Side chain changes in a nanobody against a Thermoprotei PIN domain protein

The target is a PIN domain-containing protein from Thermoprotei, possibly just one domain of it. The site is a group of strands and nearby loops that mixes charged and hydrophobic side chains.

Target sequence: MKKISLKIDLGKYMSVKLQLDEAKKLLEEIVKELNIKSKDINESFRILNNFDEFYSYQQKKFKDYLTPDKDVSDMIKGAVVVDNLKLLKEDKKKYVVITFDRRLKEDIIIKSLKLIGYEPVIEGS

Starting nanobody (VHH), 115 residues: QLQLVESGGGLVQAGGSMRLSCAASRNFRDYAVGWHRQAPGKQRELVANIGFWDTDYADSVKGRFTISRDNTKNTVYLQMNSLKVEDTAVYYCAAHRLRDSKEYWGQGTQVTVSS

The two are predicted to dock like this:
Amino acid sequence: MKKISLKIDLGKYMSVKLQLDEAKKLLEEIVKELNIKSKDINESFRILNNFDEFYSYQQKKFKDYLTPDKDVSDMIKGAVVVDNLKLLKEDKKKYVVITFDRRLKEDIIIKSLKLIGYEPVIEGS
Amino acid sequence: QLQLVESGGGLVQAGGSMRLSCAASRNFRDYAVGWHRQAPGKQRELVANIGFWDTDYADSVKGRFTISRDNTKNTVYLQMNSLKVEDTAVYYCAAHRLRDSKEYWGQGTQVTVSS
């Protein structure tokens, strides 16, 4: 089982960096665990499934990250999973930093990472 | 509210080394911190950046410059090796963080590389 950093910032947002295919698997697993549908998840998959186009857009517009669209009703009922995505290319590999909605419970993120083969190590201040 | 102070600049011969420091007035571990430089008559350019998940370098400095962070000292460093005359510029540090539109800048430190 591979170790992976799960970082928490001072605003209590949690984030993780994964290769593109692993980021998709993580989101699929979180969807299964929560048994939900939300616009941010669908928009996140659209971004990840079109990585090269969105990476070019991110770079051309000098964006620090991409924000998937969210439905107001999902926000009200606490069904939002993804706050933002950052697309990276390193050594010819594609990576994604997923920043989760602040209300997404830590144990769901940890469980889902374990189910896809990672042992998360929580890192922050 | 966040104050940044650069130090470590000065005169150095080509081929030499120099370390710049960017000290923050408080904990800034959530900030992405970049070193920028501006040579006379040129546009300011990003040289190196250290973020929450990544570091990045301009092509012109890769392999020669190293950005690093010591959160216990609230300081970001730029180690500059194999300096070239073309590296002569005023170097600024800047900090910004996720969900904050405000960007904080230091006043700059001069680096002069003589042949």

Numbering runs sequentially along each chain, without an antibody scheme. All structures and binding effects here are computed, and only experiments could confirm them.

The first design makes R97P in the binder's CDR3, where Arg97 has no lasting contact with the target. The result is a predicted gain, and the change is kept. Pro97 has no lasting contact either, but others shift: binder Arg29 and Leu98 now meet target Asp9, and binder Phe52 reaches target Ser125, while CDR3 gives up a hydrogen bond to target Asp64 and packing on Tyr65. Proline may act indirectly by restricting the loop's shape.

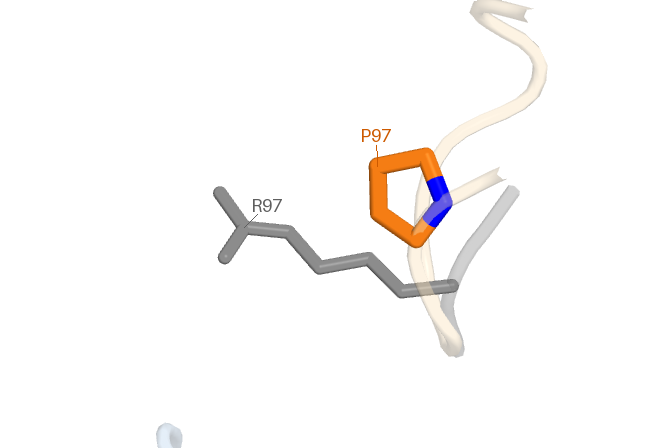
R97P, with the old side chain gray and the new one orange; target residues, blue in close-ups, are too distant to appear here. Here and below, any dashes link polar atoms that lie close in one sampled model; some don't hold up in repeat predictions, and the text doesn't count them.

F52K changes a CDR2 residue that lies against target Lys7, Asp9 and Ser125 and hydrogen bonds to Lys7 through its backbone. This gives a large predicted loss, with no reliable binding pose. Lysine removes a flat packing surface and probably puts positive charge near Lys7.

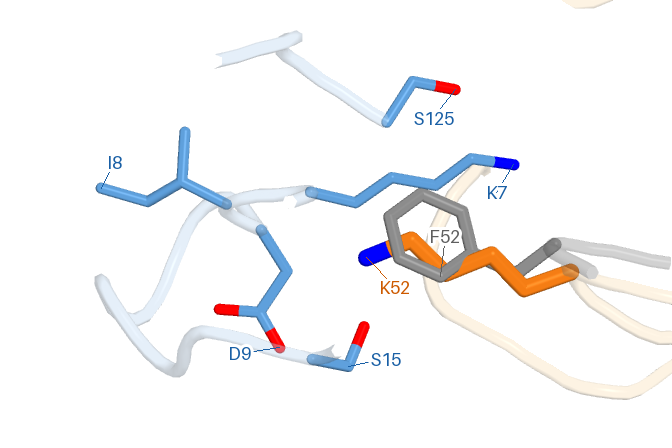
F52K with target Lys7, Asp9 and Ser125.

In CDR1, D30L replaces an aspartate that touches target Asp9 and Leu10 and hydrogen bonds to the Leu10 backbone. A large predicted loss follows, and the binder cannot be placed with confidence. Although the two aspartates share a charge, the hydrogen bond may be worth more than relief from that repulsion.

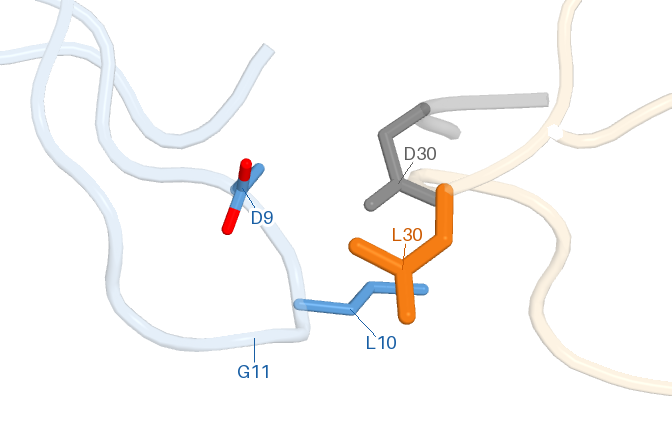
D30L laid onto the earlier pose, beside target Asp9, Leu10 and Gly11.

W53S alters the CDR2 tryptophan that covers target Ser5, Lys7, Ser15, Val16, Lys17 and Val97 and hydrogen bonds to Ser15. The predicted loss is large, and the pose becomes uncertain. Serine is presumably far too small to cover these strands.

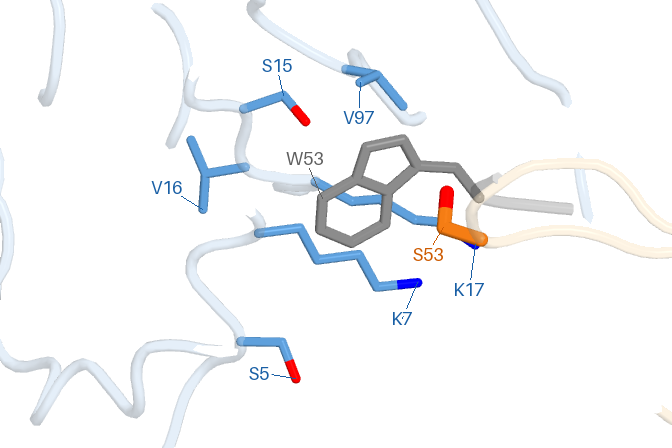
W53S laid onto the earlier pose, with target Lys7, Ser15, Lys17 and Val97.

Binder Arg99 in CDR3 forms a salt bridge with target Asp9 and rests on Tyr13. Changing it with R99H brings a large predicted loss and no dependable pose. Histidine is shorter and mostly neutral, so it probably cannot maintain the bridge.

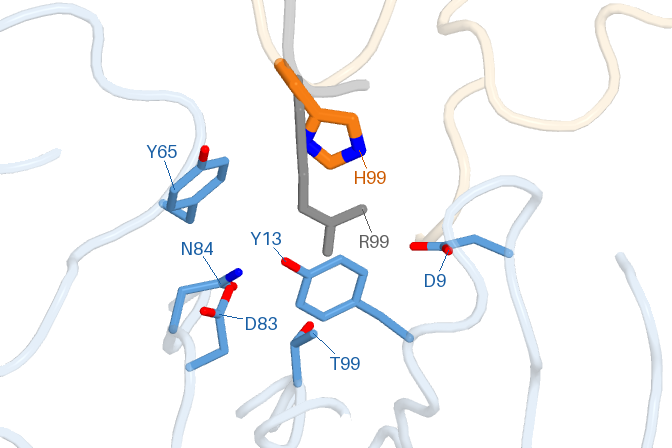
R99H laid onto the earlier pose, near target Asp9, Tyr13 and Asp83.

R99S puts a small polar residue in place of the same arginine, next to target Asp9 and Tyr13. It too is a large predicted loss, with the placement unresolved. A hydroxyl seems no substitute for arginine's reach and charge.

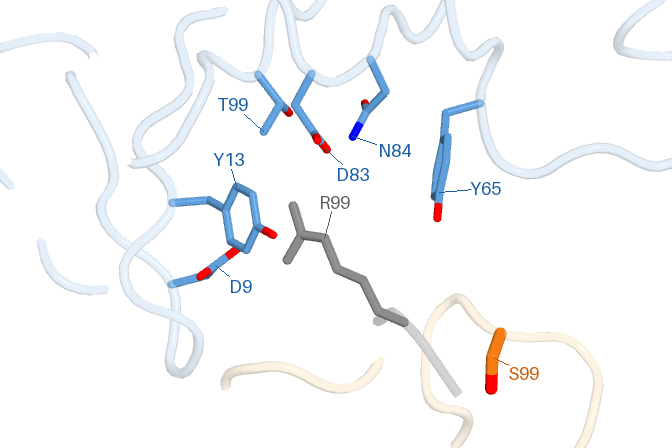
R99S laid onto the earlier pose, near target Asp9, Tyr13 and Asp83.

N27Y enlarges a CDR1 residue that sits against target Leu10. The design shows a large predicted loss and has no trustworthy pose. The ring may not fit, though that contact alone does not explain so large an effect.

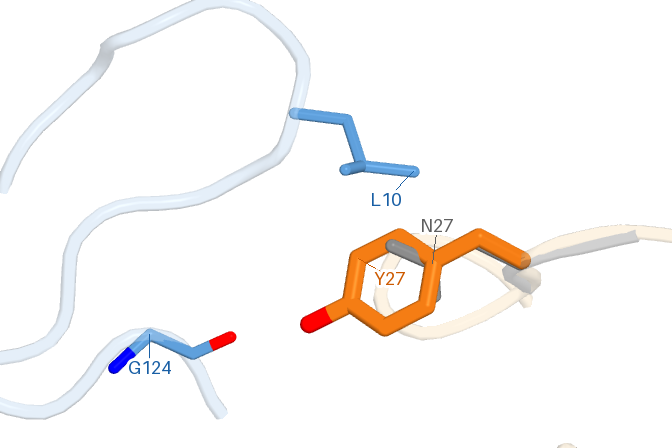
N27Y laid onto the earlier pose, with target Leu10 and Gly124.

D54S removes the CDR2 carboxylate that pairs with target Lys86, on a side chain that also touches target Leu88. This is a predicted loss, milder than the preceding ones. The pose is uncertain, and the missing charge is a plausible cause.

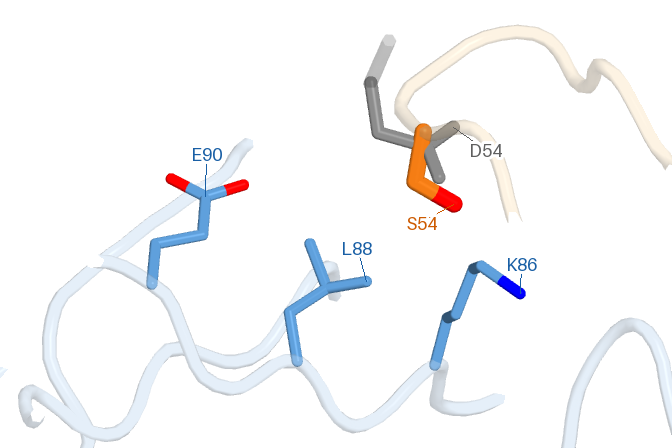
D54S with target Lys86, Leu88 and Glu90.

R29L swaps out a CDR1 arginine that hydrogen bonds to the backbones of target Ile8 and Gly124 and lies along Asp9 and Leu10. The outcome is a large predicted loss, without a clear binding mode. Leucine's side chain cannot donate hydrogen bonds, which likely matters here.

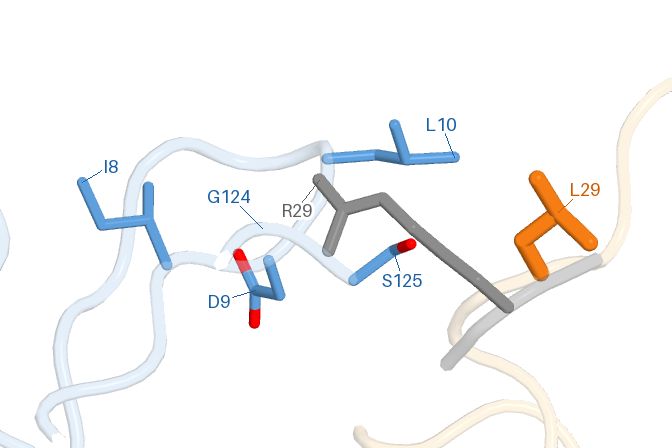
R29L with target Ile8, Asp9, Leu10 and Gly124.

The best design so far still carries only R97P. To it, H96R adds a change in CDR3, where His96 only grazes target Asp64. This yields a predicted gain and is carried forward. Arg96 forms a salt bridge with Asp64, probably because a longer, positively charged side chain reaches the carboxylate more easily.

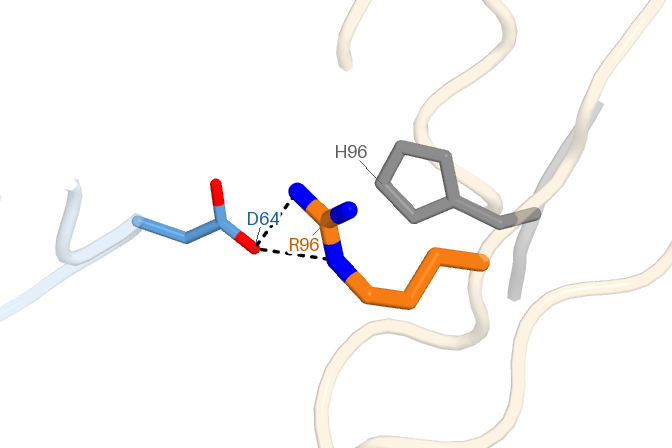
H96R with target Asp64.

D54T returns to binder Asp54, whose contact in this background is with target Leu88. It produces a large predicted loss and an unreliable pose. Threonine branches near the backbone and lacks the negative charge, and either could hurt near target Lys86.

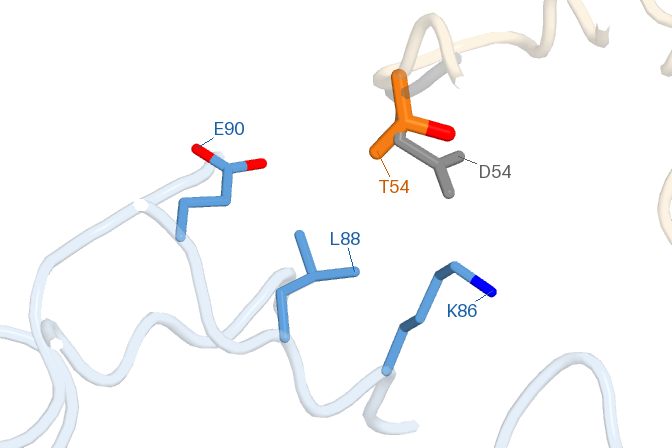
D54T with target Lys86, Leu88 and Glu90.

D30H places a ring where binder Asp30 meets target Asp9 and the Leu10 backbone. The predicted loss is large, and no convincing pose emerges. Histidine can form hydrogen bonds, but perhaps not with aspartate's geometry.

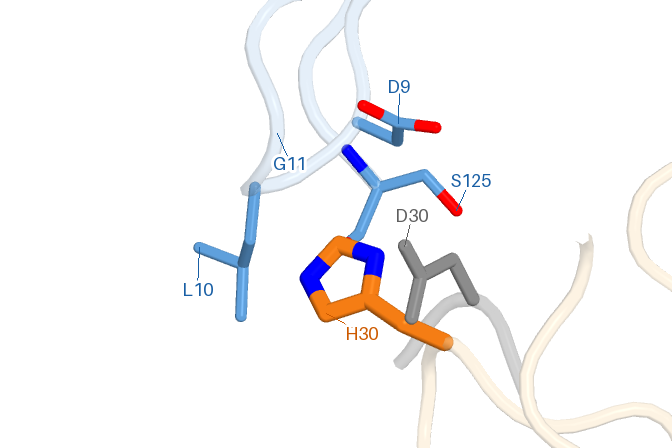
D30H with target Asp9, Leu10 and Gly11.

N27S shrinks the binder asparagine beside target Leu10. Here the result is a large predicted loss, with the pose in doubt. Since both larger and smaller residues fare poorly, asparagine may support CDR1's own shape, although the contacts do not show this.

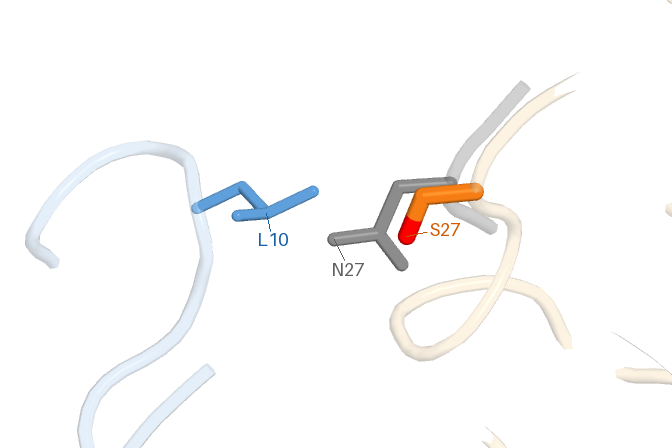
N27S with target Leu10.

F52E puts an acid in place of the binder ring lying on target Lys7 and Asp9. It comes out as a large predicted loss, with no settled placement. Both charges have now done badly here, which suggests that the lost ring is the shared problem.

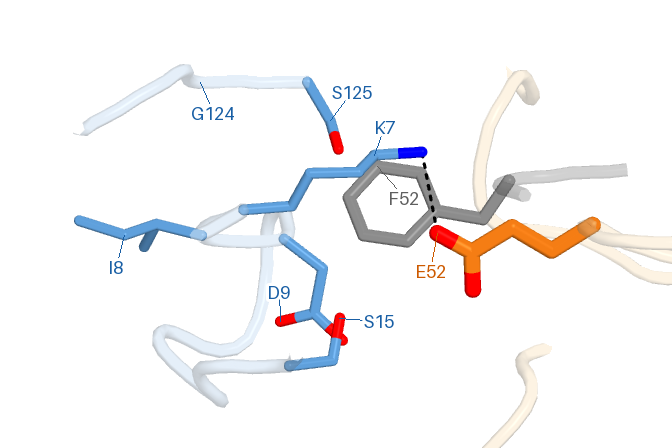
F52E with target Lys7, Ile8 and Asp9.

D54I offers a hydrophobic side chain where binder Asp54 touches target Leu88. Another large predicted loss results, and the pose is poorly defined. Serine, threonine and isoleucine all lack aspartate's charge, so attraction to target Lys86 probably counts even when no salt bridge is modelled.

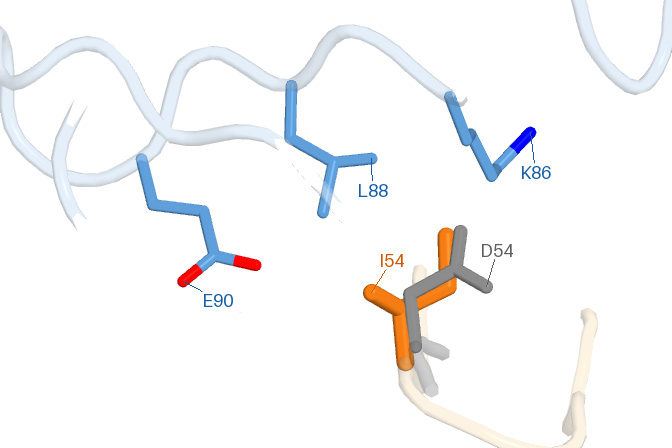
D54I with target Lys86, Leu88 and Glu90.

F52I trades the binder ring on target Lys7 and Asp9 for a branched aliphatic group. This is a large predicted loss. Ile52 retains the backbone hydrogen bond to Lys7 and touches target Ser125, but no longer packs against Lys7 or Asp9. Binder Arg29 and Leu98 also leave Asp9, while binder Arg29 and Asp30 pick up Ser125. Hydrophobicity alone seems insufficient without the ring's size and flatness.

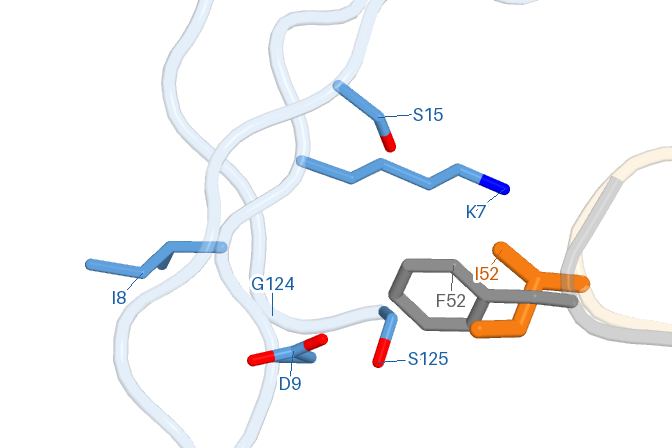
F52I with target Lys7, Asp9 and Ser125.

R99G strips away the binder side chain that now bridges target Asp9 and Asp83 and leans on Tyr13. The design registers a predicted loss. The binder adopts a different pose, with Gly99 just brushing target Tyr55 and Lys89. The milder penalty compared with histidine or serine may reflect that rearrangement more than any tolerance for glycine in the original pose.

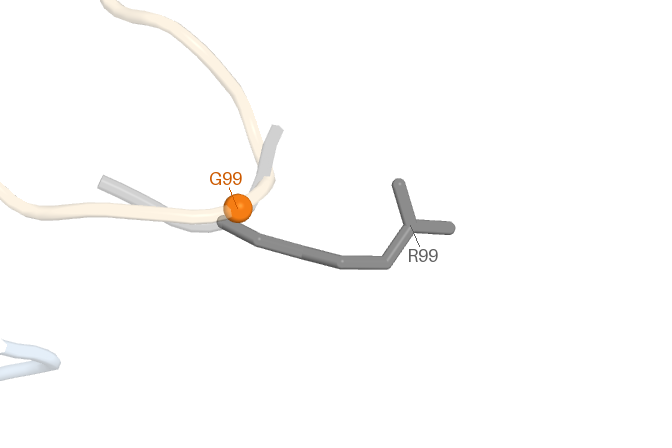
R99G with the old binder laid onto the new pose and no target residue near enough to draw.

L98P changes a CDR3 leucine that contacts target Asp9 and makes a backbone hydrogen bond to target Tyr65. It delivers a large predicted gain and is kept. Pro98 only skims those residues, but binder Arg99 now makes a backbone hydrogen bond to Tyr65, and binder Phe52 adds contact with target Ile8. The adjacent prolines may hold CDR3 in a shape that suits the site.

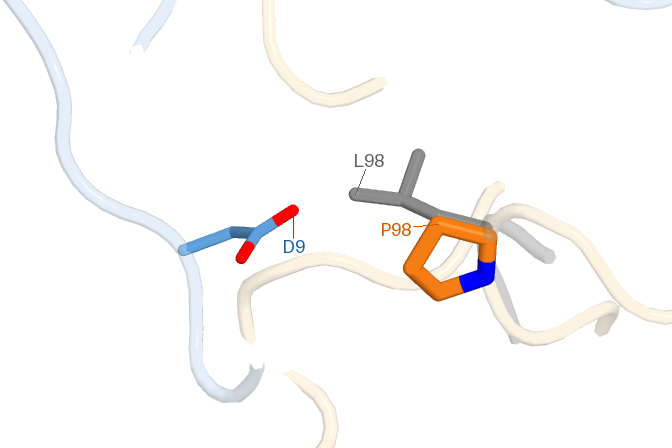
L98P with target Asp9.

D30E keeps the charge but lengthens the binder side chain beside target Asp9 and Leu10. The effect is a large predicted loss, with no reliable pose. Taken with leucine and histidine, this suggests that the hydrogen bond to the Leu10 backbone depends on aspartate's short reach.

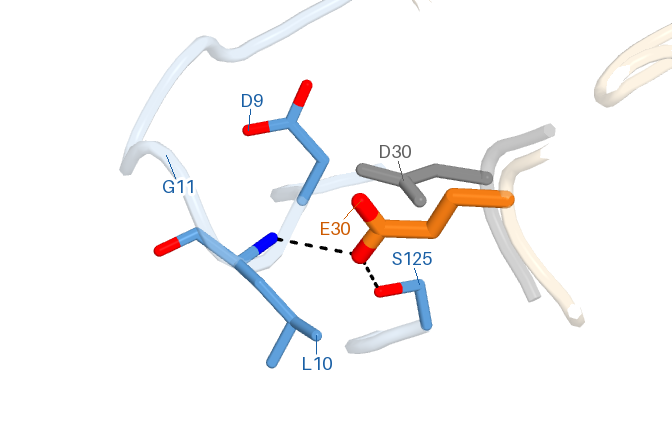
D30E with target Asp9, Leu10 and Gly11.

The best design overall combines H96R, R97P and L98P. It shows a large predicted gain over the start, and its interface is modelled with confidence.

Final sequence: QLQLVESGGGLVQAGGSMRLSCAASRNFRDYAVGWHRQAPGKQRELVANIGFWDTDYADSVKGRFTISRDNTKNTVYLQMNSLKVEDTAVYYCAARPPRDSKEYWGQGTQVTVSS

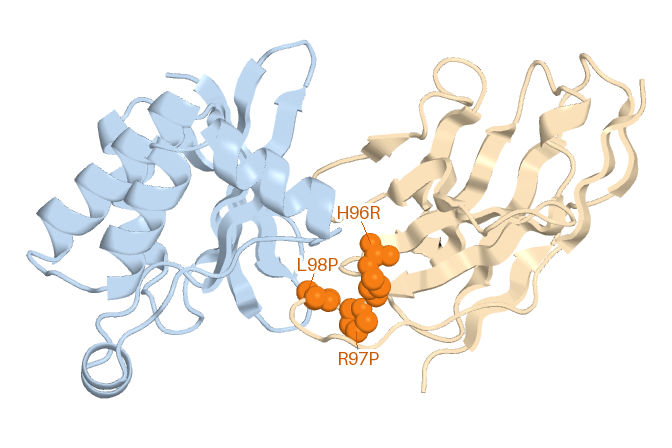
The whole final complex, with the target pale blue, the binder pale orange and the side chains that differ from the start as orange spheres.

Against this target, the predictions favor polar side chains of particular shapes in CDR1: Arg29 and Asp30 to hydrogen bond with the target backbone at Ile8 and Leu10, and Asn27 alongside Leu10. In CDR2 they favor aromatics on the strands, with Phe52 over target Lys7 to Asp9 and Trp53 across Lys7 and Ser15 to Lys17, plus the acidic Asp54 near target Lys86. In CDR3 they favor Arg96 and Arg99, paired with target Asp64 and Asp9 respectively and separated by two prolines that probably shape the loop.

The predictions argue against replacing the aromatics with small, charged or aliphatic residues, neutralizing binder Asp54, or exchanging Arg29 or Arg99 for shorter side chains. They also favor leaving binder Asn27 and Asp30 alone. Asp30 looks like a flaw beside the target's acidic Asp9, yet every replacement tried gives a large predicted loss.